# Mutating a minibinder against a Streptomyces ANTAR domain-containing protein

The target is an ANTAR domain-containing protein from Streptomyces.

Target sequence: MEERAAGLVEVLQGENAQLHEAMRSHAVVDQAIGVVLAVGQLTPERGWDVLREVSQRTNIKLRHVAELIIDWARTGKLCTDVRTELERQLAQYTQSPHSKA

Starting binder sequence: MEEELEEFLRLNEEYLLRLDNAESPEEAEKLLKDFTPIFIYYFNLAIKDLEEAGDDAEKIQKAKGAQILIKGGYIYFYHRVLRFVEEMKAANS

Modelled complex:
Amino acid sequence: MEERAAGLVEVLQGENAQLHEAMRSHAVVDQAIGVVLAVGQLTPERGWDVLREVSQRTNIKLRHVAELIIDWARTGKLCTDVRTELERQLAQYTQSPHSKA
Amino acid sequence: MEEELEEFLRLNEEYLLRLDNAESPEEAEKLLKDFTPIFIYYFNLAIKDLEEAGDDAEKIQKAKGAQILIKGGYIYFYHRVLRFVEEMKAANS
């Protein structure tokens, strides 16, 4: 009984730690989506799509792409592979580039 | 300032968590109403930082980065509130 209670407590504590980590991961991704929305003037669905496509096409994990984009907002620096793909995705969804004469 | 940006980001994360725990569209709209002056305050600080940066390239980049992160955080939160309200309407229909 006491051993089973300790096992339950350990499972619950592990689940709580996983939940806290997931929430921190969401914060990083949320911030990166915000950067994309602000730079590209996109809807949230499009901002998420941009992050996902950049992650898929560069084969870099989504959380790491998000960290790179946040760092890019802070520093202006982004590795060539990610920058090229990010710019391609932003151009796909923005209204303005072709309307300039 | 870097400290100001980090405080905004912490508050933005806190408001997103409060939104996740909201139980009504009215609660979500109040969170947005409360967060809006917070955004204005920090965004104006980032604008002032840019005006005070002069020719210092690093200060310019940091101020621009802060503006993007603060603006993006607010825009994202704003849309999350709209999505929350729409989802509550769908659940009631």
């Amino acid at each position: 009984m006491e051993e089973r209670a300790a096992g339950l407590v350990e499972v619950l504590q592990g689940e709580n730690a996983q939940l806290h980590e997931a929430m921190r991961s969401h914060a990083v991704v949320d911030q990166a989506i915000g950067v994309v929305l602000a730079v590209g003037q996109l809807t949230p669905e499009r901002g998420w799509d941009v992050l996902r496509e950049v992650s898929q096409r560069t084969n870099i994990k989504l959380r790491h792409v998000a960290e790179l984009i946040i760092d890019w907002a802070r520093t202006g620096k982004l590795c060539t592979d990610v920058r090229t793909e990010l710019e391609r995705q932003l151009a796909q969804y923005t209204q303005s580039p072709h309307s300039k004469a | 300032m870097e400290e100001e940006l980090e405080e905004f980001l912490r508050l933005n994360e806190e408001y997103l968590l409060r939104l996740d725990n909201a139980e009504s569209p009215e609660e979500a709209e109040k969170l947005l109403k409360d967060f809006t002056p917070i955004f204005i305050y920090y965004f104006n600080l980032a604008i002032k930082d840019l005006e005070e940066a002069g020719d210092d390239a690093e200060k310019i980049q940091k101020a621009k980065g802060a503006q993007i992160l603060i603006k993006g955080g607010y825009i994202y939160f704003y849309h999350r509130v709209l999505r929350f309200v729409e989802e509550m309407k769908a659940a009631n229909s």

All structures and binding effects here are model predictions, and experiments might show something different.

## Step 1: Q61S

Q: In binder helix 3, Q61 hydrogen-bonds to the backbone of target A73 and rests against target T75. What does Q61S do?

A: It is expected to reduce affinity, so the starting design remains the parent, the best design so far and the basis for the next step. The variant has no reliable binding pose. Serine may be too short to reach this patch.

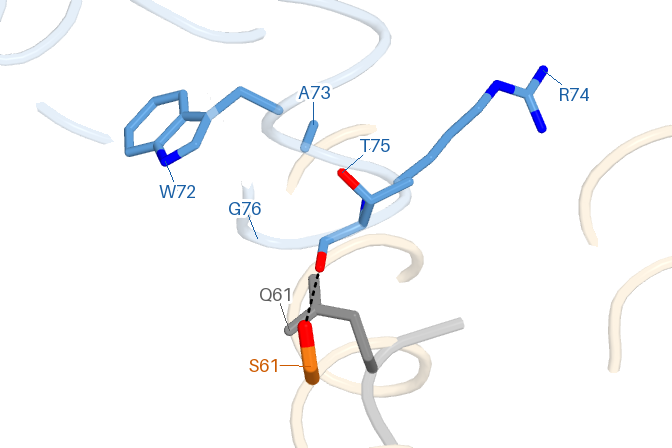
Q61S beside target residues W72 to G76, with the old side chain in gray, the new one in orange and the target's residues in blue. The close-ups each come from a single predicted structure, whose polar contacts are dashed; the description keeps to bonds found in a majority of the models.

## Step 2: I68A

Q: Binder I68, also in helix 3, lies against target V35 and V39. How does I68A fare?

A: This variant is expected to be a much weaker binder and is dropped. Its placement on the target is uncertain. Alanine probably leaves too little hydrophobic bulk to cover the valines.

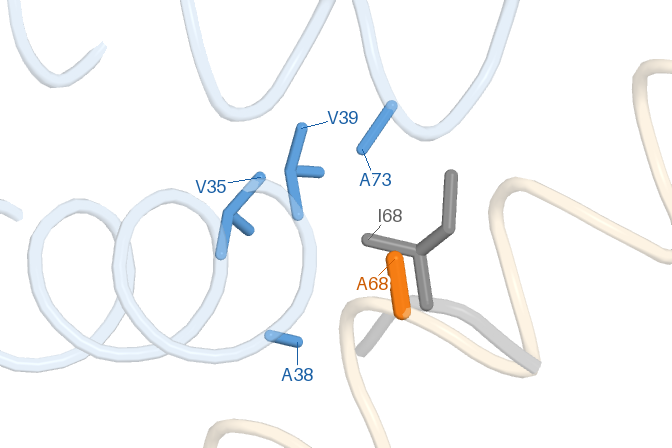
I68A with target V35, A38, V39 and A73.

## Step 3: Q61D

Q: Return to binder Q61 and its contacts with target A73 and T75. What follows from Q61D?

A: The mutation is expected to reduce affinity sharply, and the parent stays. No dependable pose emerges. Aspartate is shorter than glutamine, and its negative charge may sit poorly near the backbone carbonyls at the end of a target helix.

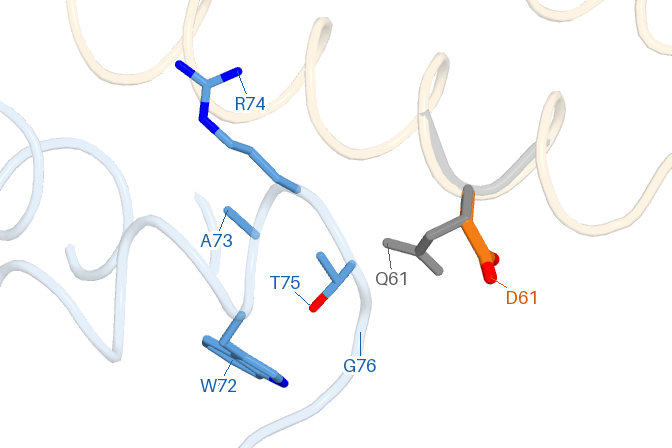
Q61D laid onto the parent's pose, beside target W72 to G76.

## Step 4: E6D and L69T

Q: E6 in binder helix 1 forms a salt bridge with target R74, while L69 in helix 3 touches target V35, A73 and R74. What happens with E6D and L69T together?

A: The pair is expected to reduce affinity greatly and is discarded. The complex cannot be modelled with confidence. A small, polar threonine may fill leucine's space poorly, although this step cannot separate the mutations.

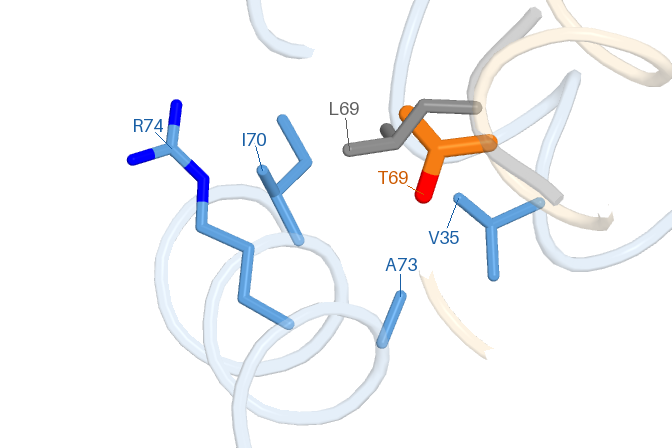
L69T with target V35, I70, A73 and R74.

## Step 5: L5K, L17P and I68L

Q: In binder helix 1, L5 grazes target R74 and L17 meets target M23, while I68 in helix 3 covers target V35 and V39. What do L5K, L17P and I68L do?

A: We expect a far weaker binder, so none is kept. With no trustworthy pose, several causes are plausible: lysine could repel the arginine, proline could disrupt helix 1, and leucine could fit the valines differently.

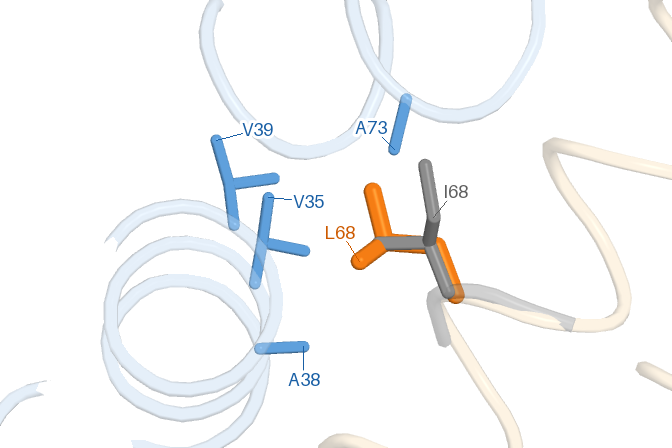
I68L laid onto the parent's pose, with target V35, A38, V39 and A73.

## Step 6: H79Y

Q: H79 in binder helix 3 leans on target P44. How does H79Y compare?

A: Predicted affinity is essentially unchanged, and the parent keeps histidine. Tyrosine meets the same proline, suggesting that either flat ring can serve here.

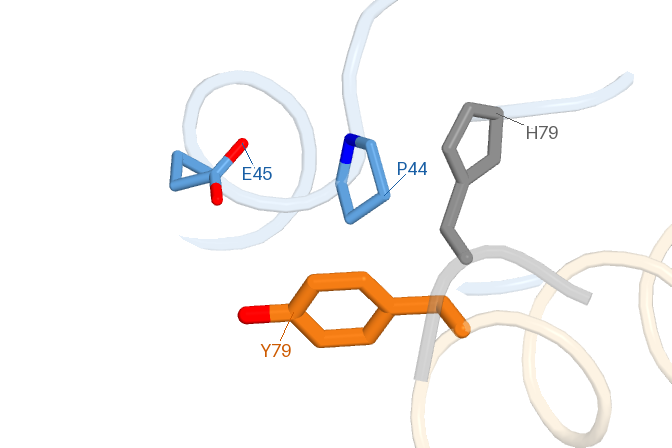
H79Y with target P44 and E45.

## Step 7: L5Q, E6L and L16K

Q: Along binder helix 1, L5 brushes target R74, E6 pairs with that arginine's charge, and L16 lies against target D30. What comes of L5Q, E6L and L16K?

A: Together they are expected to reduce affinity substantially, and the parent stands. No convincing pose shows whether the lysine reaches target D30. Removing the salt bridge or replacing the original leucines could each contribute.

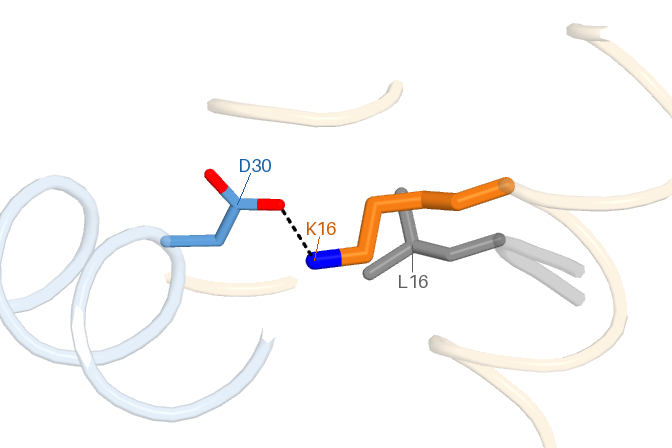
L16K with target D30.

## Step 8: K62Q

Q: K62 in binder helix 3 makes only glancing contact with target R74. What is the effect of K62Q?

A: Affinity is expected to stay about the same, and the mutation is not adopted. Glutamine touches the arginine just as lightly, so the charge at this peripheral position seems to matter little.

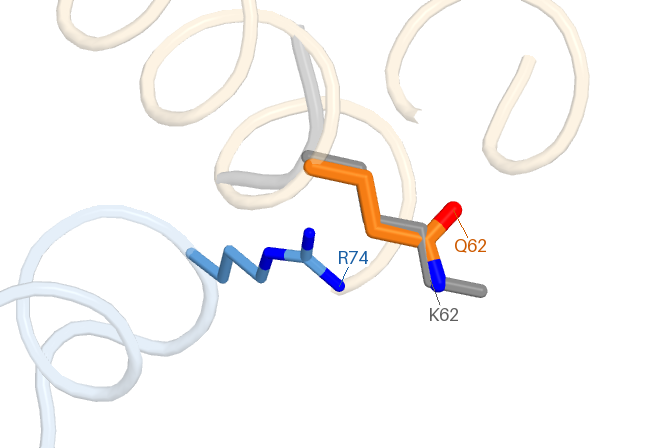
K62Q with target R74.

## Step 9: Y76N

Q: Y76 in binder helix 3 hydrogen-bonds to target D30 and nestles against target D30, I33 and L37. Where does Y76N leave us?

A: The variant is expected to be a weaker binder, so tyrosine stays. Its pose is unresolved. Asparagine can form hydrogen bonds, but probably cannot replace the ring's reach and broad nonpolar surface.

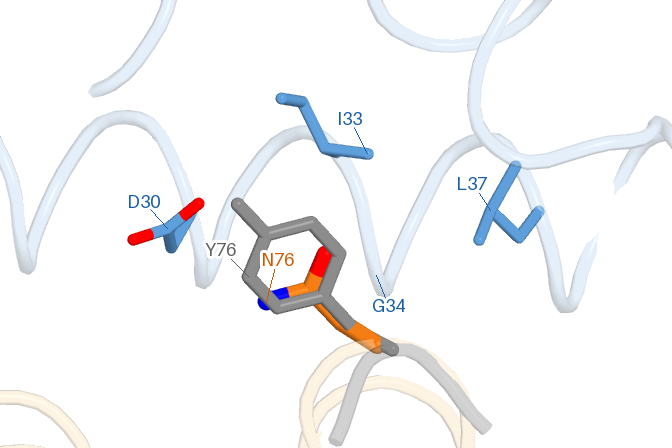
Y76N with target D30, I33, G34 and L37.

## Step 10: L9S

Q: L9 in binder helix 1 sits against target Q31. What should we expect from L9S?

A: It is expected to reduce affinity severely and is set aside. No bound arrangement is well supported. Serine offers less nonpolar surface and favors helices less than leucine, so both the interface and the binder's fold may suffer.

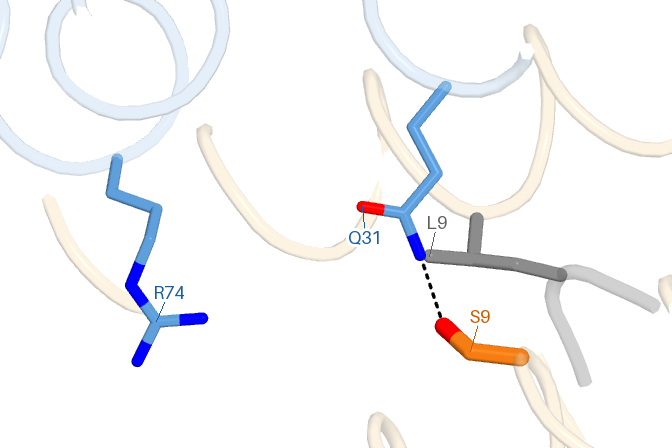
L9S with target Q31 and R74.

## Step 11: E2D, E23D and I47K

Q: Binder E2 in helix 1, E23 in a loop and I47 in helix 2 have no consistent contact with the target. What do E2D, E23D and I47K bring?

A: They are expected to enhance affinity, and this variant becomes the parent. The new residues also make no lasting target contact, and binder L9 loses its contact with target Q31. The contacts do not explain the gain, and no single mutation can take the credit.

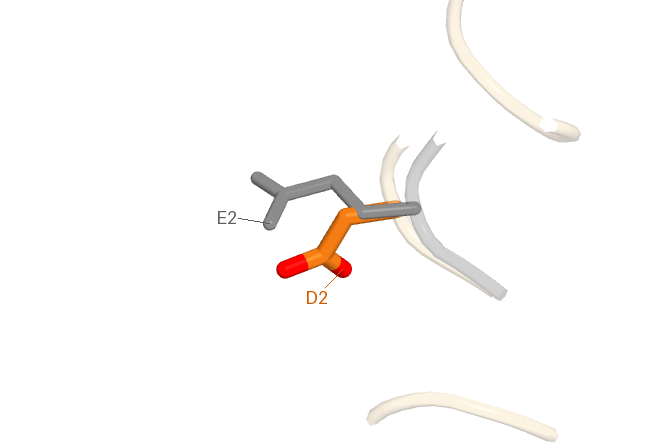
E2D, with no target residue close enough to be drawn.

## Step 12: E13D, L17E and F77V

Q: In binder helix 1, E13 touches target A27 and L17 touches target M23, while F77 in helix 3 has no regular target partner. How do E13D, L17E and F77V play out?

A: A weaker binder is expected, and the parent is retained. Binder D13 still meets target A27 and adds a hydrogen bond to target Q31, while binder E17 still meets target M23. A charge beside methionine, or lost aromatic bulk within the binder, may outweigh the new bond.

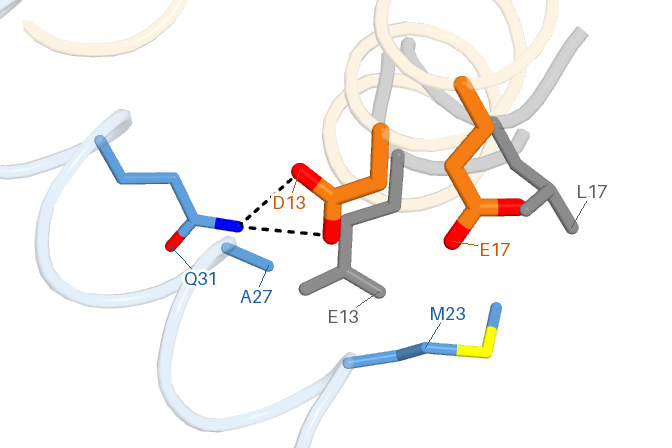
E13D and L17E with target M23, A27 and Q31.

## Step 13: L16V

Q: Binder L16 rests against target D30. What does L16V do on its own?

A: It is expected to reduce affinity, so this parent keeps leucine. Valine only skims target D30, although binder L69 gains contact with target R74. In this setting, the shorter side chain may lack a surface within easy reach.

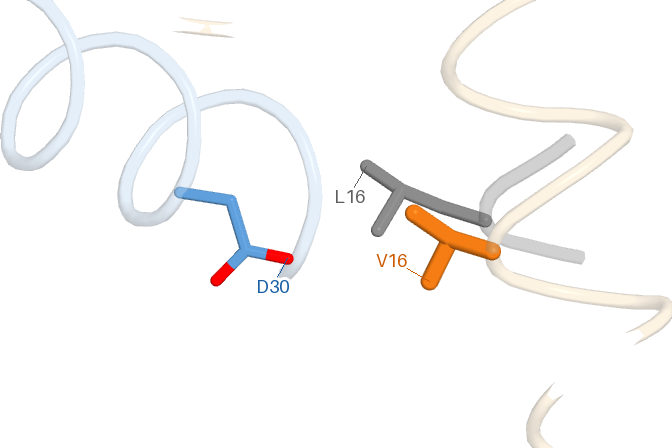
L16V with target D30.

## Step 14: E13T

Q: Binder E13 lies against target A27. What about E13T?

A: This variant is expected to be a stronger binder and takes over as parent. Threonine only lightly touches target A27 and Q31. Binder L9 regains target Q31 and binder L69 gains target R74, while binder I68 loses target V39. Perhaps a smaller, neutral residue lets helix 1 settle more comfortably near the target's acidic D30.

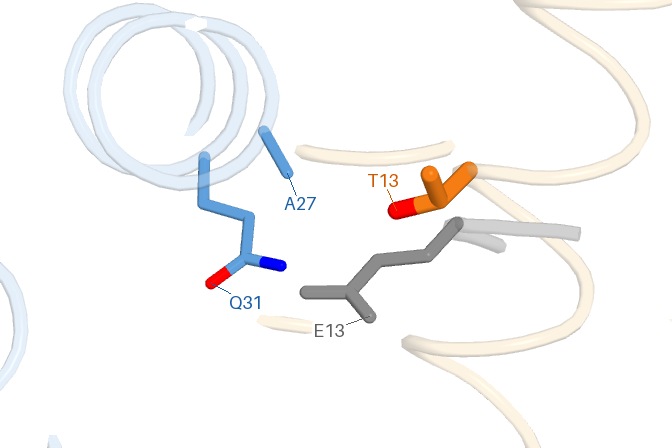
E13T with target A27 and Q31.

## Step 15: Q61I

Q: Binder Q61 now contacts target R74 and T75, as well as hydrogen-bonding to the backbone of target A73. How does Q61I fare?

A: Expected affinity is about level with the parent's, and glutamine stays. Isoleucine keeps the contact with target T75 but not the hydrogen bond, and both it and binder L69 lose target R74. Set against serine and aspartate in an earlier parent, this suggests that enough uncharged bulk can stand in for the bond.

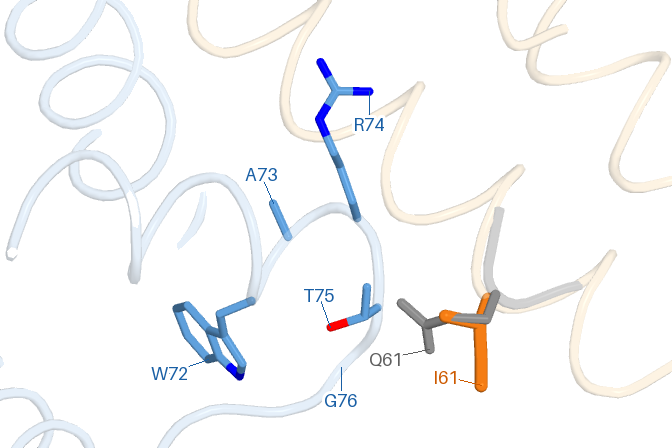
Q61I beside target W72 to G76.

## Step 16: Q61T, Y76F and H79M

Q: Binder Q61 meets target A73, R74 and T75; binder Y76 hydrogen-bonds to target D30 and touches target I33 and L37; binder H79 meets target P44. What results from Q61T, Y76F and H79M?

A: The combination is expected to reduce affinity greatly and is rejected. Threonine keeps only target T75, phenylalanine keeps target D30 and I33 without the hydrogen bond, and methionine keeps target P44. Both F76 and I75 of the binder lose target L37.

Elsewhere, binder T13 hydrogen-bonds to target Q31, binder I68 regains target V39, and binder R80 forms a salt bridge with target D30. Uncovering target L37 and shortening binder residue 61 may cost more than these contacts return, but the effects are not isolated.

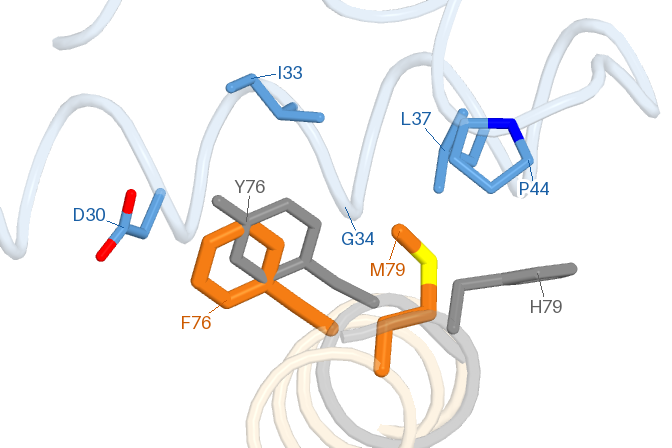
Y76F and H79M with target D30, I33, G34, L37 and P44.

## Step 17: E6D

Q: Binder E6 forms a salt bridge with target R74. What happens when E6D comes alone?

A: It is expected to enhance affinity and is carried forward. Aspartate preserves the salt bridge. Binder L5 now rests on target R74, binder T13 hydrogen-bonds to target Q31, and binder D20 meets target M23. Meanwhile, binder L9 loses target Q31, binder L69 loses target R74, and binder R83 loses its salt bridge to target E45.

The shorter acid may draw helix 1 into a better position. This also points toward L69T as the problem in step 4, though the parent differs.

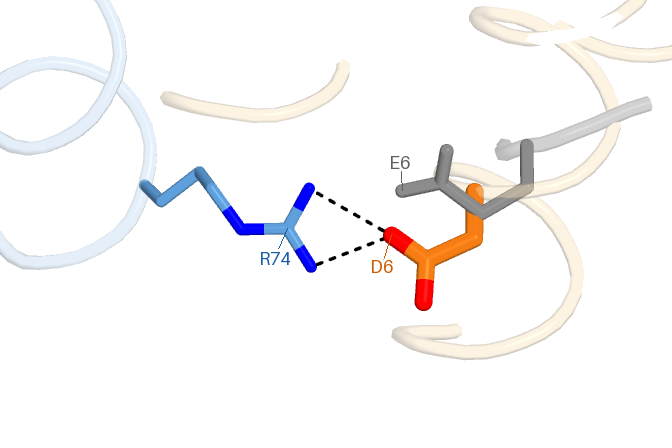
E6D with target R74.

## Step 18: L16V and D23E

Q: Binder L16 now lies against target A27, while D23 in the binder's loop has no persistent target contact. What do L16V and D23E do together?

A: We expect a stronger binder, and both are kept, restoring the original E23. Valine holds the contact with target A27, and the loop residue remains unengaged. Binder L9 regains target Q31, binder D20 trades target M23 for a hydrogen bond to target H26, and binder Y76 loses its hydrogen bond to target D30.

Position 16 has a different partner than in step 13, which may suit valine better, but D23E could also contribute.

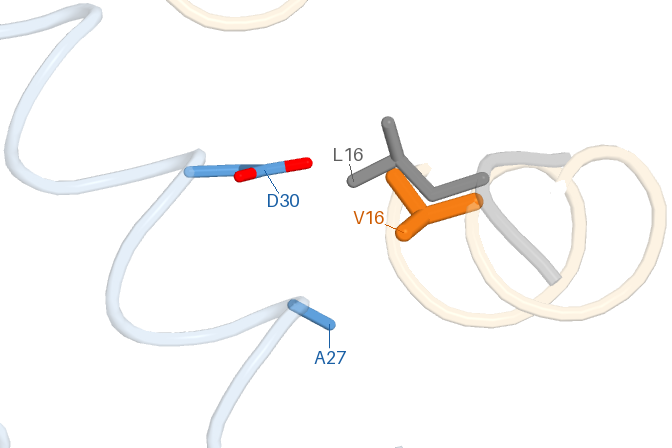
L16V with target A27 and D30.

## The resulting design

The best design overall comes from step 18 and carries E2D, E6D, E13T, L16V and I47K. It is expected to be a much stronger binder than the start, and its interface is modelled with confidence.

Final binder sequence: MDEELDEFLRLNTEYVLRLDNAESPEEAEKLLKDFTPIFIYYFNLAKKDLEEAGDDAEKIQKAKGAQILIKGGYIYFYHRVLRFVEEMKAANS

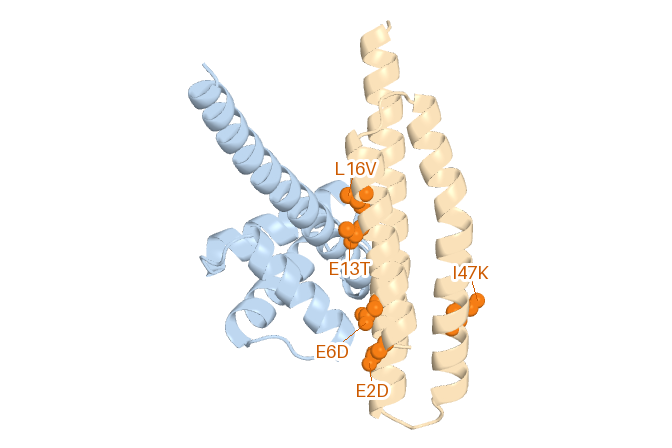
The whole final complex, with the target in pale blue, the binder in pale orange and the side chains that differ from the start as orange spheres.

## What this target wants from a binder

On binder helix 3, the predictions favor large hydrophobic side chains: I68 against target V35 and V39, L69 against target V35, I70 and A73, and I75 against target L37. Binder Y76 spans target D30, I33, L37 and P44, and its ring appears more important than its hydrogen bond. Binder position 61 accepts glutamine or isoleucine beside target T75, and position 79 accepts histidine or tyrosine beside target P44.

On binder helix 1, they favor aspartate at 6 for target R74, leucine at 9 for target Q31, and a small, neutral threonine at 13 for target A27 and Q31. Binder L17 covers target M23, while the choice of leucine or valine at 16 seems to depend on context. In the final model, binder D20 and R80 also hydrogen-bond to target H26, and R80 pairs with target D30, though neither position is mutated here.

The predictions disfavor alanine at binder position 68, serine at 9, asparagine at 76, and serine or especially aspartate at 61. Threonine at 69, proline at 17 and loss of the acid at 6 also warrant caution, although each appears only alongside other mutations.